# A helical minibinder against an AraC effector-binding domain

## The starting design and its pose

We are looking at a 92-residue minibinder set against an AraC effector-binding domain-containing protein from Gammaproteobacteria.

The target sequence: MKVKHIEAFQVKGITIRTNNQNEASPSSAQIGLLWHDFNEKVAPLMAPFSETYGVYTEYESDHTGDFDVIACTDTLSTQPTIELSSVNINRGQYAVFTASGPLPETVINLWMQVWQYFSDETCEHKRAFTTDFEHYEEGKVSVYIALEIE

The starting binder: KKKKKKEKIKEELKRVKPSLDYLRDEVEKFKEKGYDSLVSTLEKVLDIIQKRYDDVKDDDDGDDDKKLKKAIFLQDMLNHIISMGYFLLETQ

Structure prediction before any mutation:
Amino acid sequence: MKVKHIEAFQVKGITIRTNNQNEASPSSAQIGLLWHDFNEKVAPLMAPFSETYGVYTEYESDHTGDFDVIACTDTLSTQPTIELSSVNINRGQYAVFTASGPLPETVINLWMQVWQYFSDETCEHKRAFTTDFEHYEEGKVSVYIALEIE
Amino acid sequence: KKKKKKEKIKEELKRVKPSLDYLRDEVEKFKEKGYDSLVSTLEKVLDIIQKRYDDVKDDDDGDDDKKLKKAIFLQDMLNHIISMGYFLLETQ
């Protein structure tokens, strides 16, 4: 894990609002449907070498409340017929967890590292619950967790 | 006030157990389908969650406020892991 400063930037994608409780049940889970729609409607329009982001934002409170999930890309070759939301990644300090390997296991393991790191009573950092994101690159994925300024 | 907090810890652990069992069942299904790498990762995740669950359940001397936070955190962690497993498999 490294702490990085990130300048604000913008991505575009499709959005749902959910909570972790809904996502634990196949009958109420929405994140899978979101990524299915992204792969059907957005991914074919992505430019060469474009990158994919999973954004978690508009937190109601902390990890126990509602939040937005946005499946995003940075570059499109063609404008889609569906309307995409613009999403701003906030400027600030982020704890960054990076790994290489196959999906989904690599990103699942990264989120476990996030939860273990912030659940430690001796943890130096506190999550801001502003905007967090996954950055999918060729053969690599990173999870960025927004930090509170102390 | 202490009695109410101990009951809430037990309630949260009761919520965690079915989700943990559900994830174990899903991992067995993935084994049957030949997702060996994913199974290996999920088994490591399950071992970590199971250990933390047992630590909260068996810790008679722990601070009730800390135990409650740990119990609530376990449920949220499990829910997110389960959703991420489904989300990424649907794209394959």
């Amino acid at each position: 894990m490294k702490v990085k400063h990130i300048e604000a930037f913008q991505v575009k994608g499709i959005t749902i609002r959910t909570n972790n409780q809904n996502e634990a049940s196949p009958s109420s889970a929405q994140i899978g449907l979101l990524w299915h729609d992204f792969n059907e409607k957005v991914a074919p329009l992505m430019a060469p070498f474009s990158e994919t982001y999973g954004v978690y934002t508009e937190y109601e409170s902390d990890h126990t409340g509602d939040f937005d999930v946005i499946a995003c890309t940075d570059t499109l070759s063609t404008q889609p017929t569906i309307e995409l939301s613009s999403v701003n990644i906030n400027r600030g300090q982020y704890a960054v967890f990076t790994a290489s390997g196959p999906l989904p296991e690599t990103v699942i393991n990264l989120w476990m590292q996030v939860w273990q790191y912030f659940s430690d009573e001796t943890c130096e950092h506190k999550r801001a619950f502003t905007t967090d994101f996954e950055h999918y690159e060729e053969g690599k994925v990173s999870v960025y967790i927004a930090l509170e300024i102390e | 006030k202490k009695k109410k907090k101990k009951e809430k810890i037990k309630e949260e652990l009761k919520r965690v157990k079915p989700s943990l069992d559900y994830l174990r069942d899903e991992v067995e299904k993935f084994k049957e389908k030949g997702y060996d790498s994913l199974v290996s990762t999920l088994e490591k995740v399950l071992d970590i969650i199971q250990k933390r669950y047992d630590d909260v359940k068996d810790d008679d001397d722990g601070d009730d406020d800390k135990k409650l936070k740990k119990a609530i955190f376990l449920q949220d962690m499990l829910n997110h892991i389960i959703s991420m497993g489904y989300f990424l498999l649907e794209t394959q």

All the structures and effects here come from prediction, not measurement, and real binding may differ.

The binder's helix 2 lies along the target's Glu105, Ile108 and Met112. Helix 3 runs from the target's Glu121 and His63, past Trp115 and Trp111, to Trp35, while helix 1 touches Pro26. Mutations always refer to the binder, and each trial is compared with the best design so far, which we call the template.

## The central helices and their flank

Trial 1 combines Leu42His + Arg52Tyr + His80Asp + Leu88Phe. On the target, the leucines touch Ile108 and Pro104 respectively, Arg52 grazes Trp115, Gln116 and Ser119, and His80 rests against Tyr56 and Trp111. Predicted binding is greatly reduced. No reliable pose emerges, so we can only suspect the cost of putting polar groups against nonpolar surface.

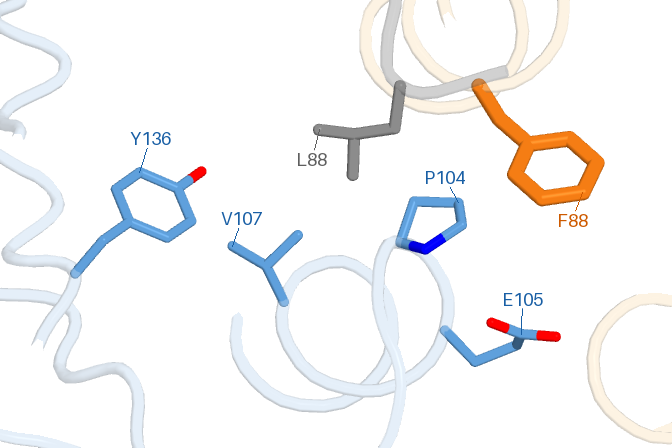
Leu88Phe near the target's Pro104, Glu105, Val107 and Tyr136, with the old side chain gray, the new one orange and target residues blue. The close-ups each come from a single predicted structure, whose polar contacts are dashed; only those that persist from model to model count as bonds in the text.

Trial 2 makes Phe73Glu in helix 3, where the ring packs against the target's His63 and Trp115. The modelled interaction gets stronger, and this becomes the template. The backbone of Glu73 hydrogen-bonds to Trp115. Perhaps this partly polar patch suits a flexible, polar side chain better than a ring.

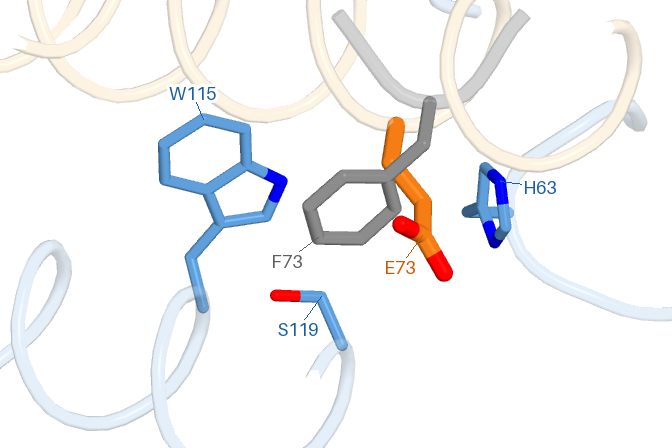
Phe73Glu beside the target's His63, Trp115 and Ser119.

Trial 3 is Ser19Trp, at a helix 1 position that only brushes the target's Ala24. The calculation disfavors it. Tryptophan packs on Ala24 and binder Asp76 gains a hydrogen bond to Asn20, but binder Leu38 loses Pro104. The bulky ring may shift how the binder sits.

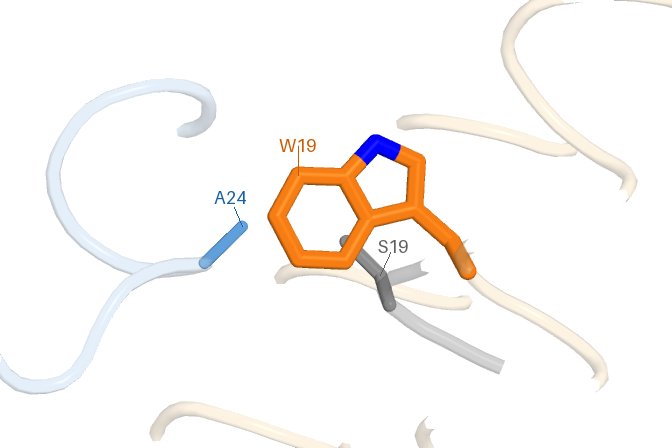
Ser19Trp next to the target's Ala24.

Trial 4 pairs Ile48Arg + Glu73Asp, replacing residues that meet the target's Met112 and Trp115 respectively. Predicted binding is weaker. Both partners are retained, so the contacts offer little explanation, though a charge beside methionine or a shorter acid could be unhelpful.

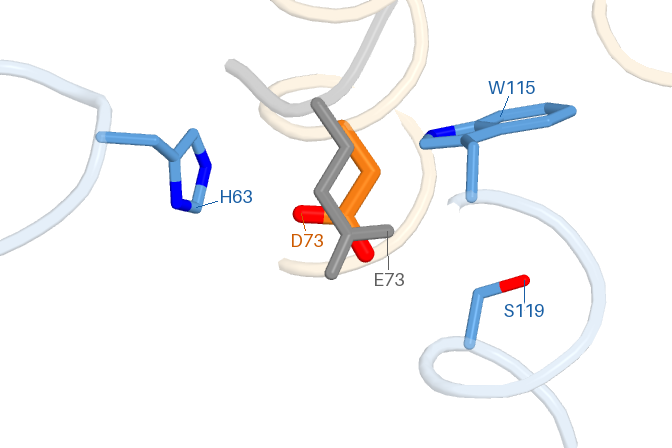
Glu73Asp with the target's His63, Trp115 and Ser119.

In trial 5 we have Asp76Ser + His80Gln, at helix 3 positions touching the target's His63 and Trp111. Predicted binding is improved, and both mutations are carried forward. Ser76 hydrogen-bonds to His63 and packs on Trp115, while Gln80 keeps Trp111 and hydrogen-bonds to Trp115. Neutral polar groups plausibly suit these aromatic neighbors, offering hydrogen bonds without burying a charge, but we cannot divide the credit.

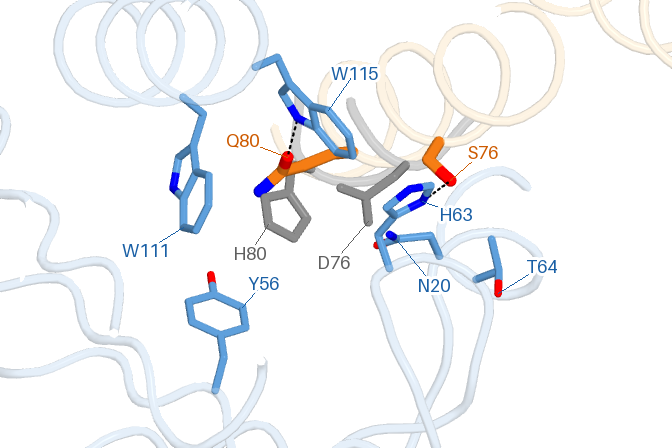
Asp76Ser + His80Gln among the target's Asn20, Tyr56, His63, Thr64, Trp111 and Trp115.

## The C-terminal stretch and the patch around Ala24

Trial 6, Gln92Asn, shortens the terminal residue, which has no lasting target contact in the template. Predicted binding is unchanged, and the template stays. Asparagine finds no partner either.

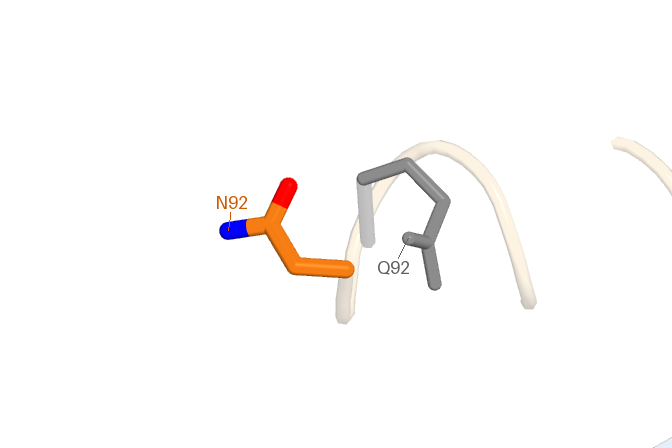
Gln92Asn, with no target residue near enough to draw.

Trial 7 brings Asn79Ala + Tyr86Arg to helix 3. Asn79 lies against the target's Asn20 and Ala24, and Tyr86 against Pro26 and Ala29. The pair is favored by the calculation and enters the template. Ala79 adds Glu23 to its contacts, while Arg86 only skims Pro26. Binder Ser19 and Ser76 gain hydrogen bonds to the backbones of Ala24 and His63 respectively. Less bulk at position 79 may let the helix settle closer, although neither mutation is tested alone.

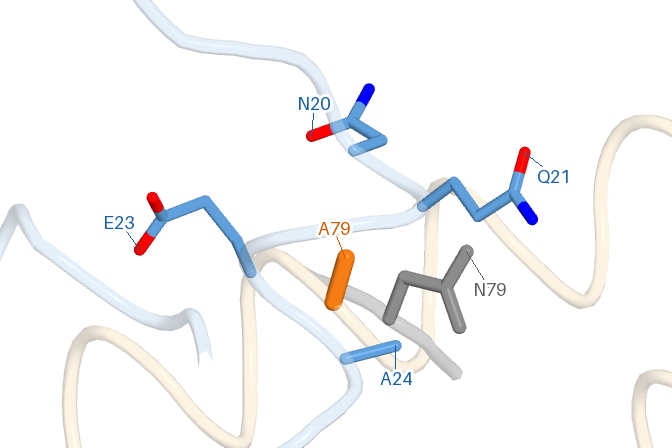
Asn79Ala facing the target's Asn20, Gln21, Glu23 and Ala24.

Trial 8 tests Tyr22Leu + Ser76Asp + Met84Leu + Glu90Tyr. Tyr22 touches the target's Pro26, and Ser76 hydrogen-bonds to Asn20 and His63. Met84 packs against Val107, Ile108 and Trp111, while Glu90 grazes Leu33 and His36. The modelled interaction gets much weaker. Leu22 and Tyr90 add packing, but Leu84 keeps only Trp111 and Asp76 makes none of serine's hydrogen bonds. That polar loss is one plausible cause.

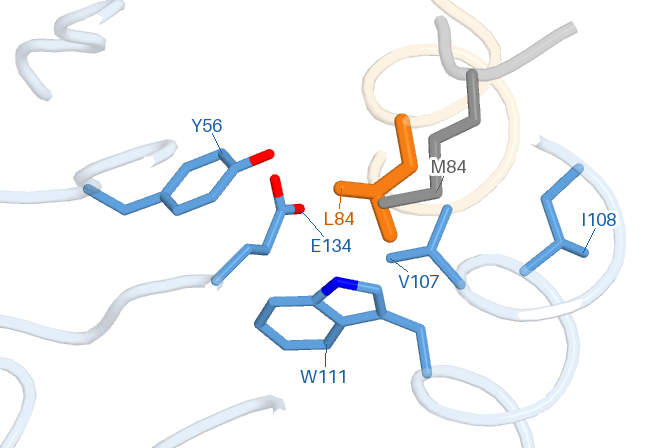
Met84Leu surrounded by the target's Tyr56, Val107, Ile108, Trp111 and Glu134.

Trial 9 takes Tyr22Arg + Met84Leu + Gly85Ser + Phe87Ile. Tyr22 and Met84 start as before, Gly85 is just within reach of the target's Ile108, and Phe87 leans on Trp35. Predicted binding is stronger, and the whole set is kept. Arg22 retains Pro26 and hydrogen-bonds to the backbone of Ala24, a natural job for a long donor. Ser85 makes only glancing contact, and Ile87 holds Trp35. This time Leu84 preserves methionine's contacts, so leucine can evidently fit here, though no single mutation can claim the gain.

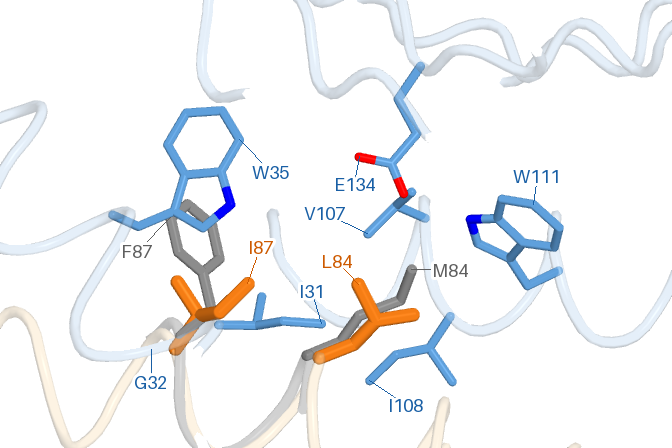
Met84Leu + Phe87Ile near the target's Ile31, Gly32, Trp35, Val107, Ile108, Trp111 and Glu134.

## Along helix 3

Trial 10 is Asp64Phe, early in helix 3 and without a steady target partner. The calculation is indifferent, so we keep the template. The ring also stays out of contact.

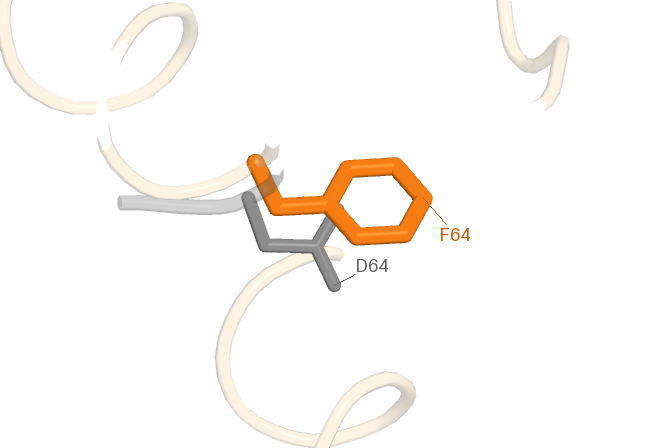
Asp64Phe, with no target residue close enough to show.

Trial 11 introduces Leu42Thr + Ser76Glu + Ile81Val + Glu90Arg. Leu42 grazes the target's Ile108, Ser76 hydrogen-bonds to His63, Ile81 packs on Ile108 and Met112, and Glu90 meets Gly32 and His36. Predicted binding is far weaker. Glu76 forms a salt bridge with the target's Arg127 but leaves His63 and Trp115. Thr42 loses contact, Val81 loses Met112, and the hydrogen bonds from binder positions 80 and 90 disappear. The new charge pair apparently cannot repay those losses.

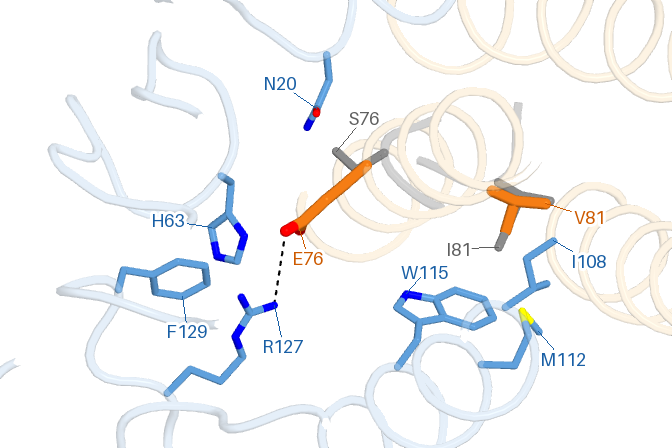
Ser76Glu + Ile81Val with the target's Asn20, His63, Ile108, Met112, Trp115, Arg127 and Phe129.

Trial 12, Ile87Leu, changes the branching of a side chain resting on the target's Trp35. Predicted binding holds level, and isoleucine stays. Leucine reaches the same ring, suggesting that either shape serves.

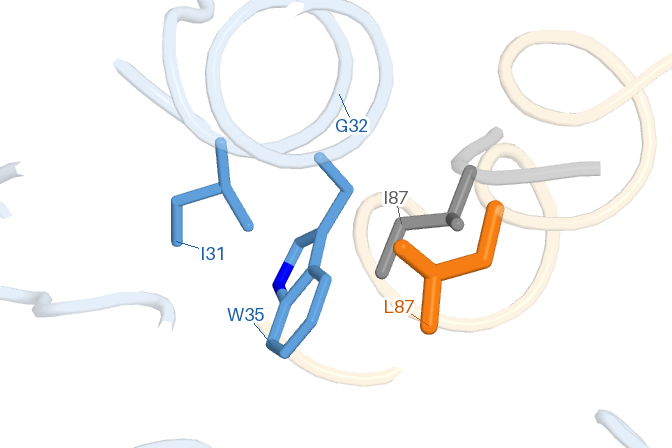
Ile87Leu beside the target's Ile31, Gly32 and Trp35.

Trial 13 joins Ile72Ser + Thr91Ile. Ile72 brushes the target's His63 and Thr64, and Thr91 touches Trp35. The modelled interaction is much the same, and neither is adopted. Ser72 remains marginal, while Ile91 trades Trp35 for Asn39, perhaps an even exchange.

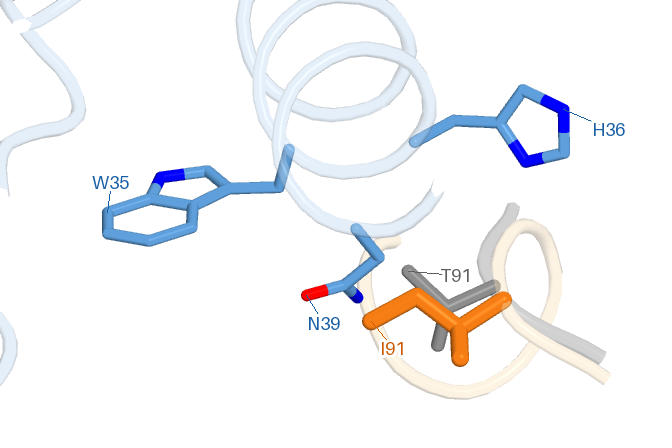
Thr91Ile near the target's Trp35, His36 and Asn39.

Trial 14 applies Tyr35Asp + Glu90Tyr. The binder's Tyr35 is a loop residue with no steady contact, while Glu90 touches the target's Gly32 and hydrogen-bonds through its backbone to His36. Predicted binding shows no clear change, leaving the template in place. Neither new residue holds a contact, so Glu90's contribution seems dispensable.

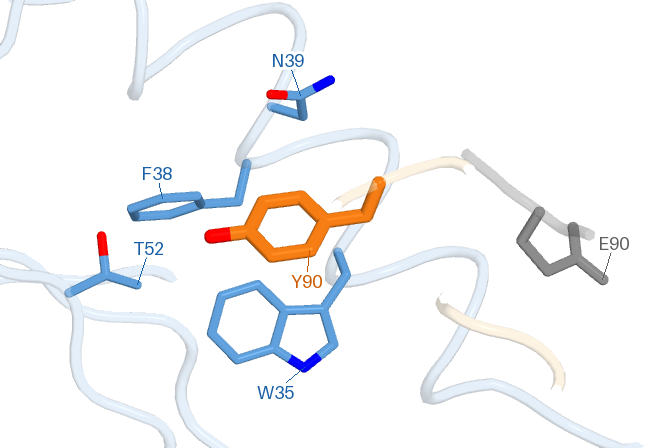
Glu90Tyr, with the old binder laid onto the new pose, and the target's Trp35, Phe38, Asn39 and Thr52.

## Around Glu105, His63 and Ile108

Trial 15 combines Ser37Ile + Glu73Asn. Ser37, in helix 2, hydrogen-bonds to the target's Glu105, while Glu73 now packs on Trp115 and hydrogen-bonds to Ser119. This pair is disfavored by the calculation. Ile37 can only pack against Glu105, Asn73 bonds to His63 instead of Ser119, and binder Leu38 loses Pro104. Taking a hydroxyl partner from a carboxylate could be costly, as could shortening residue 73.

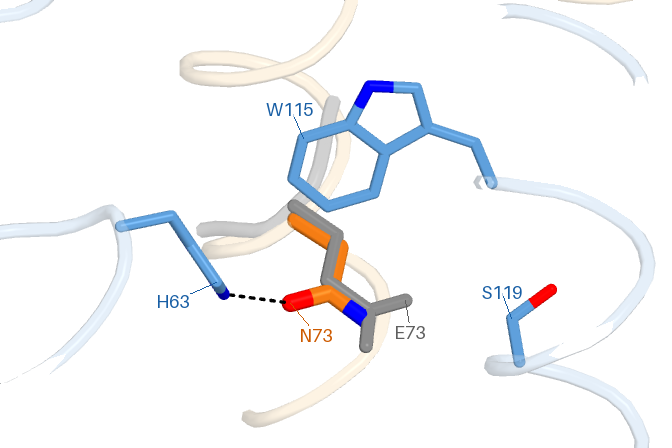
Glu73Asn alongside the target's His63, Trp115 and Ser119.

Trial 16, Ser76Thr, adds a methyl group where serine hydrogen-bonds to the target's His63 and touches Trp115. Predicted binding is reduced. Threonine keeps those contacts and adds Asn20, so the cause is not obvious. Its branch may crowd the site or suit the helix less well.

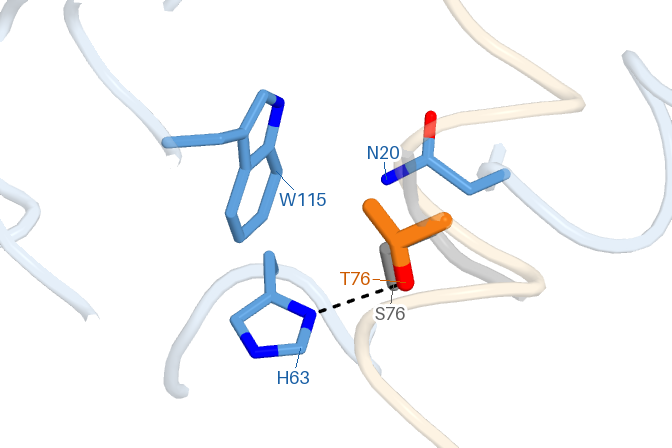
Ser76Thr among the target's Asn20, His63 and Trp115.

Trial 17 isolates Ile72Ser, at the fringe of the target's His63 and Thr64. Predicted binding is essentially unchanged, and the mutation is set aside. Serine's contact is just as faint, and binder Arg22 loses its bond to Ala24 without evident cost.

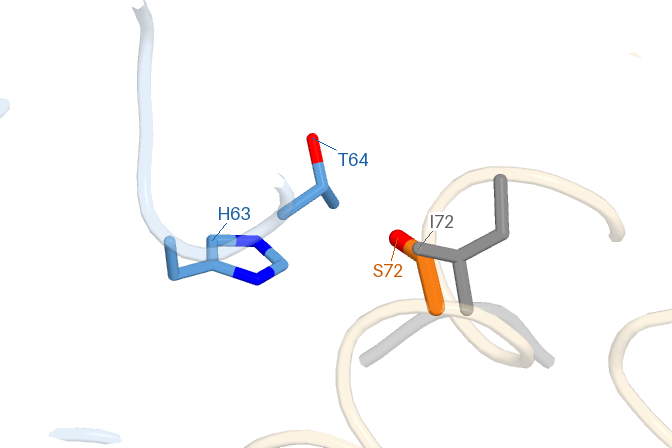
Ile72Ser near the target's His63 and Thr64.

Trial 18 is Ser85Ala, in helix 3, where serine skims the target's Pro104 and Ile108. The calculation has no clear preference, so serine remains. Alanine sits similarly, implying that the hydroxyl adds little.

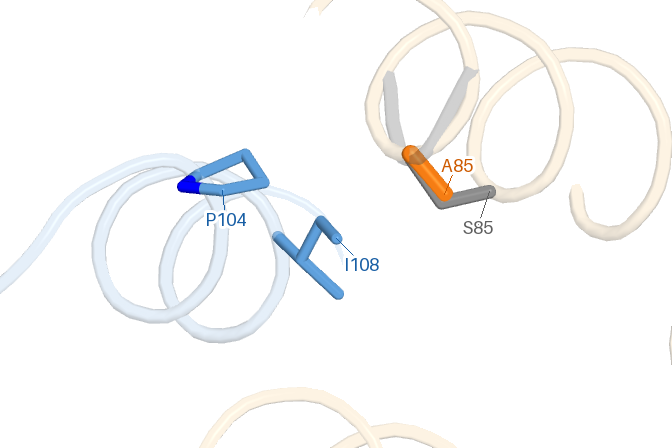
Ser85Ala beside the target's Pro104 and Ile108.

## What the target asks of a binder

The best design comes from trial 9 and carries Tyr22Arg + Phe73Glu + Asp76Ser + Asn79Ala + His80Gln + Met84Leu + Gly85Ser + Tyr86Arg + Phe87Ile. Its predicted binding is far stronger than at the start, and the interface is modelled with confidence.

Its sequence: KKKKKKEKIKEELKRVKPSLDRLRDEVEKFKEKGYDSLVSTLEKVLDIIQKRYDDVKDDDDGDDDKKLKKAIELQSMLAQIISLSRILLETQ

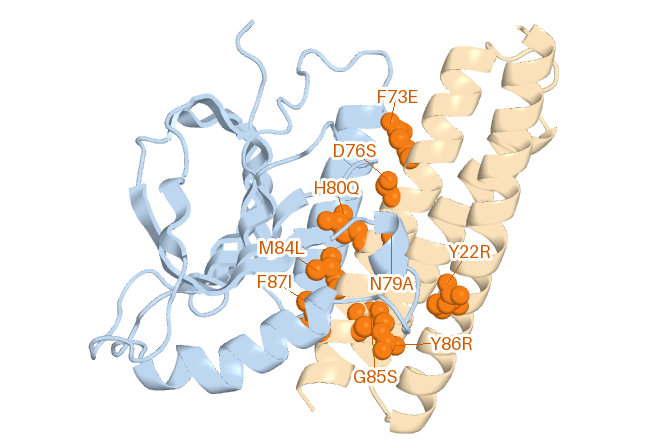
The whole final complex, with the target pale blue, the binder pale orange and side chains that differ from the start as orange spheres.

The predictions favor nonpolar cover over the target's Pro104, Val107, Ile108, Trp111 and Met112, supplied by binder Leu38, Val45, Ile48, Met77, Ile81, Leu84 and Leu88. Isoleucine or leucine at binder position 87 suits the target's Trp35.

Around that core, they favor well-fitted polar side chains: binder Glu73 toward Ser119, Ser76 toward His63, Gln80 toward Trp115 and Ser37 toward Glu105. A small residue at 79 and arginine at 22 accompany predicted gains near the target's Ala24. Among the adopted mutations, only Phe73Glu is tested alone, while binder positions 64, 72 and 92 appear tolerant.

The calculations argue against tryptophan at binder position 19 and threonine at 76. With less certainty, since these occur only in combinations, they also discourage acids at 76 or 80, shorter side chains at 73, and smaller or more polar replacements in the nonpolar core.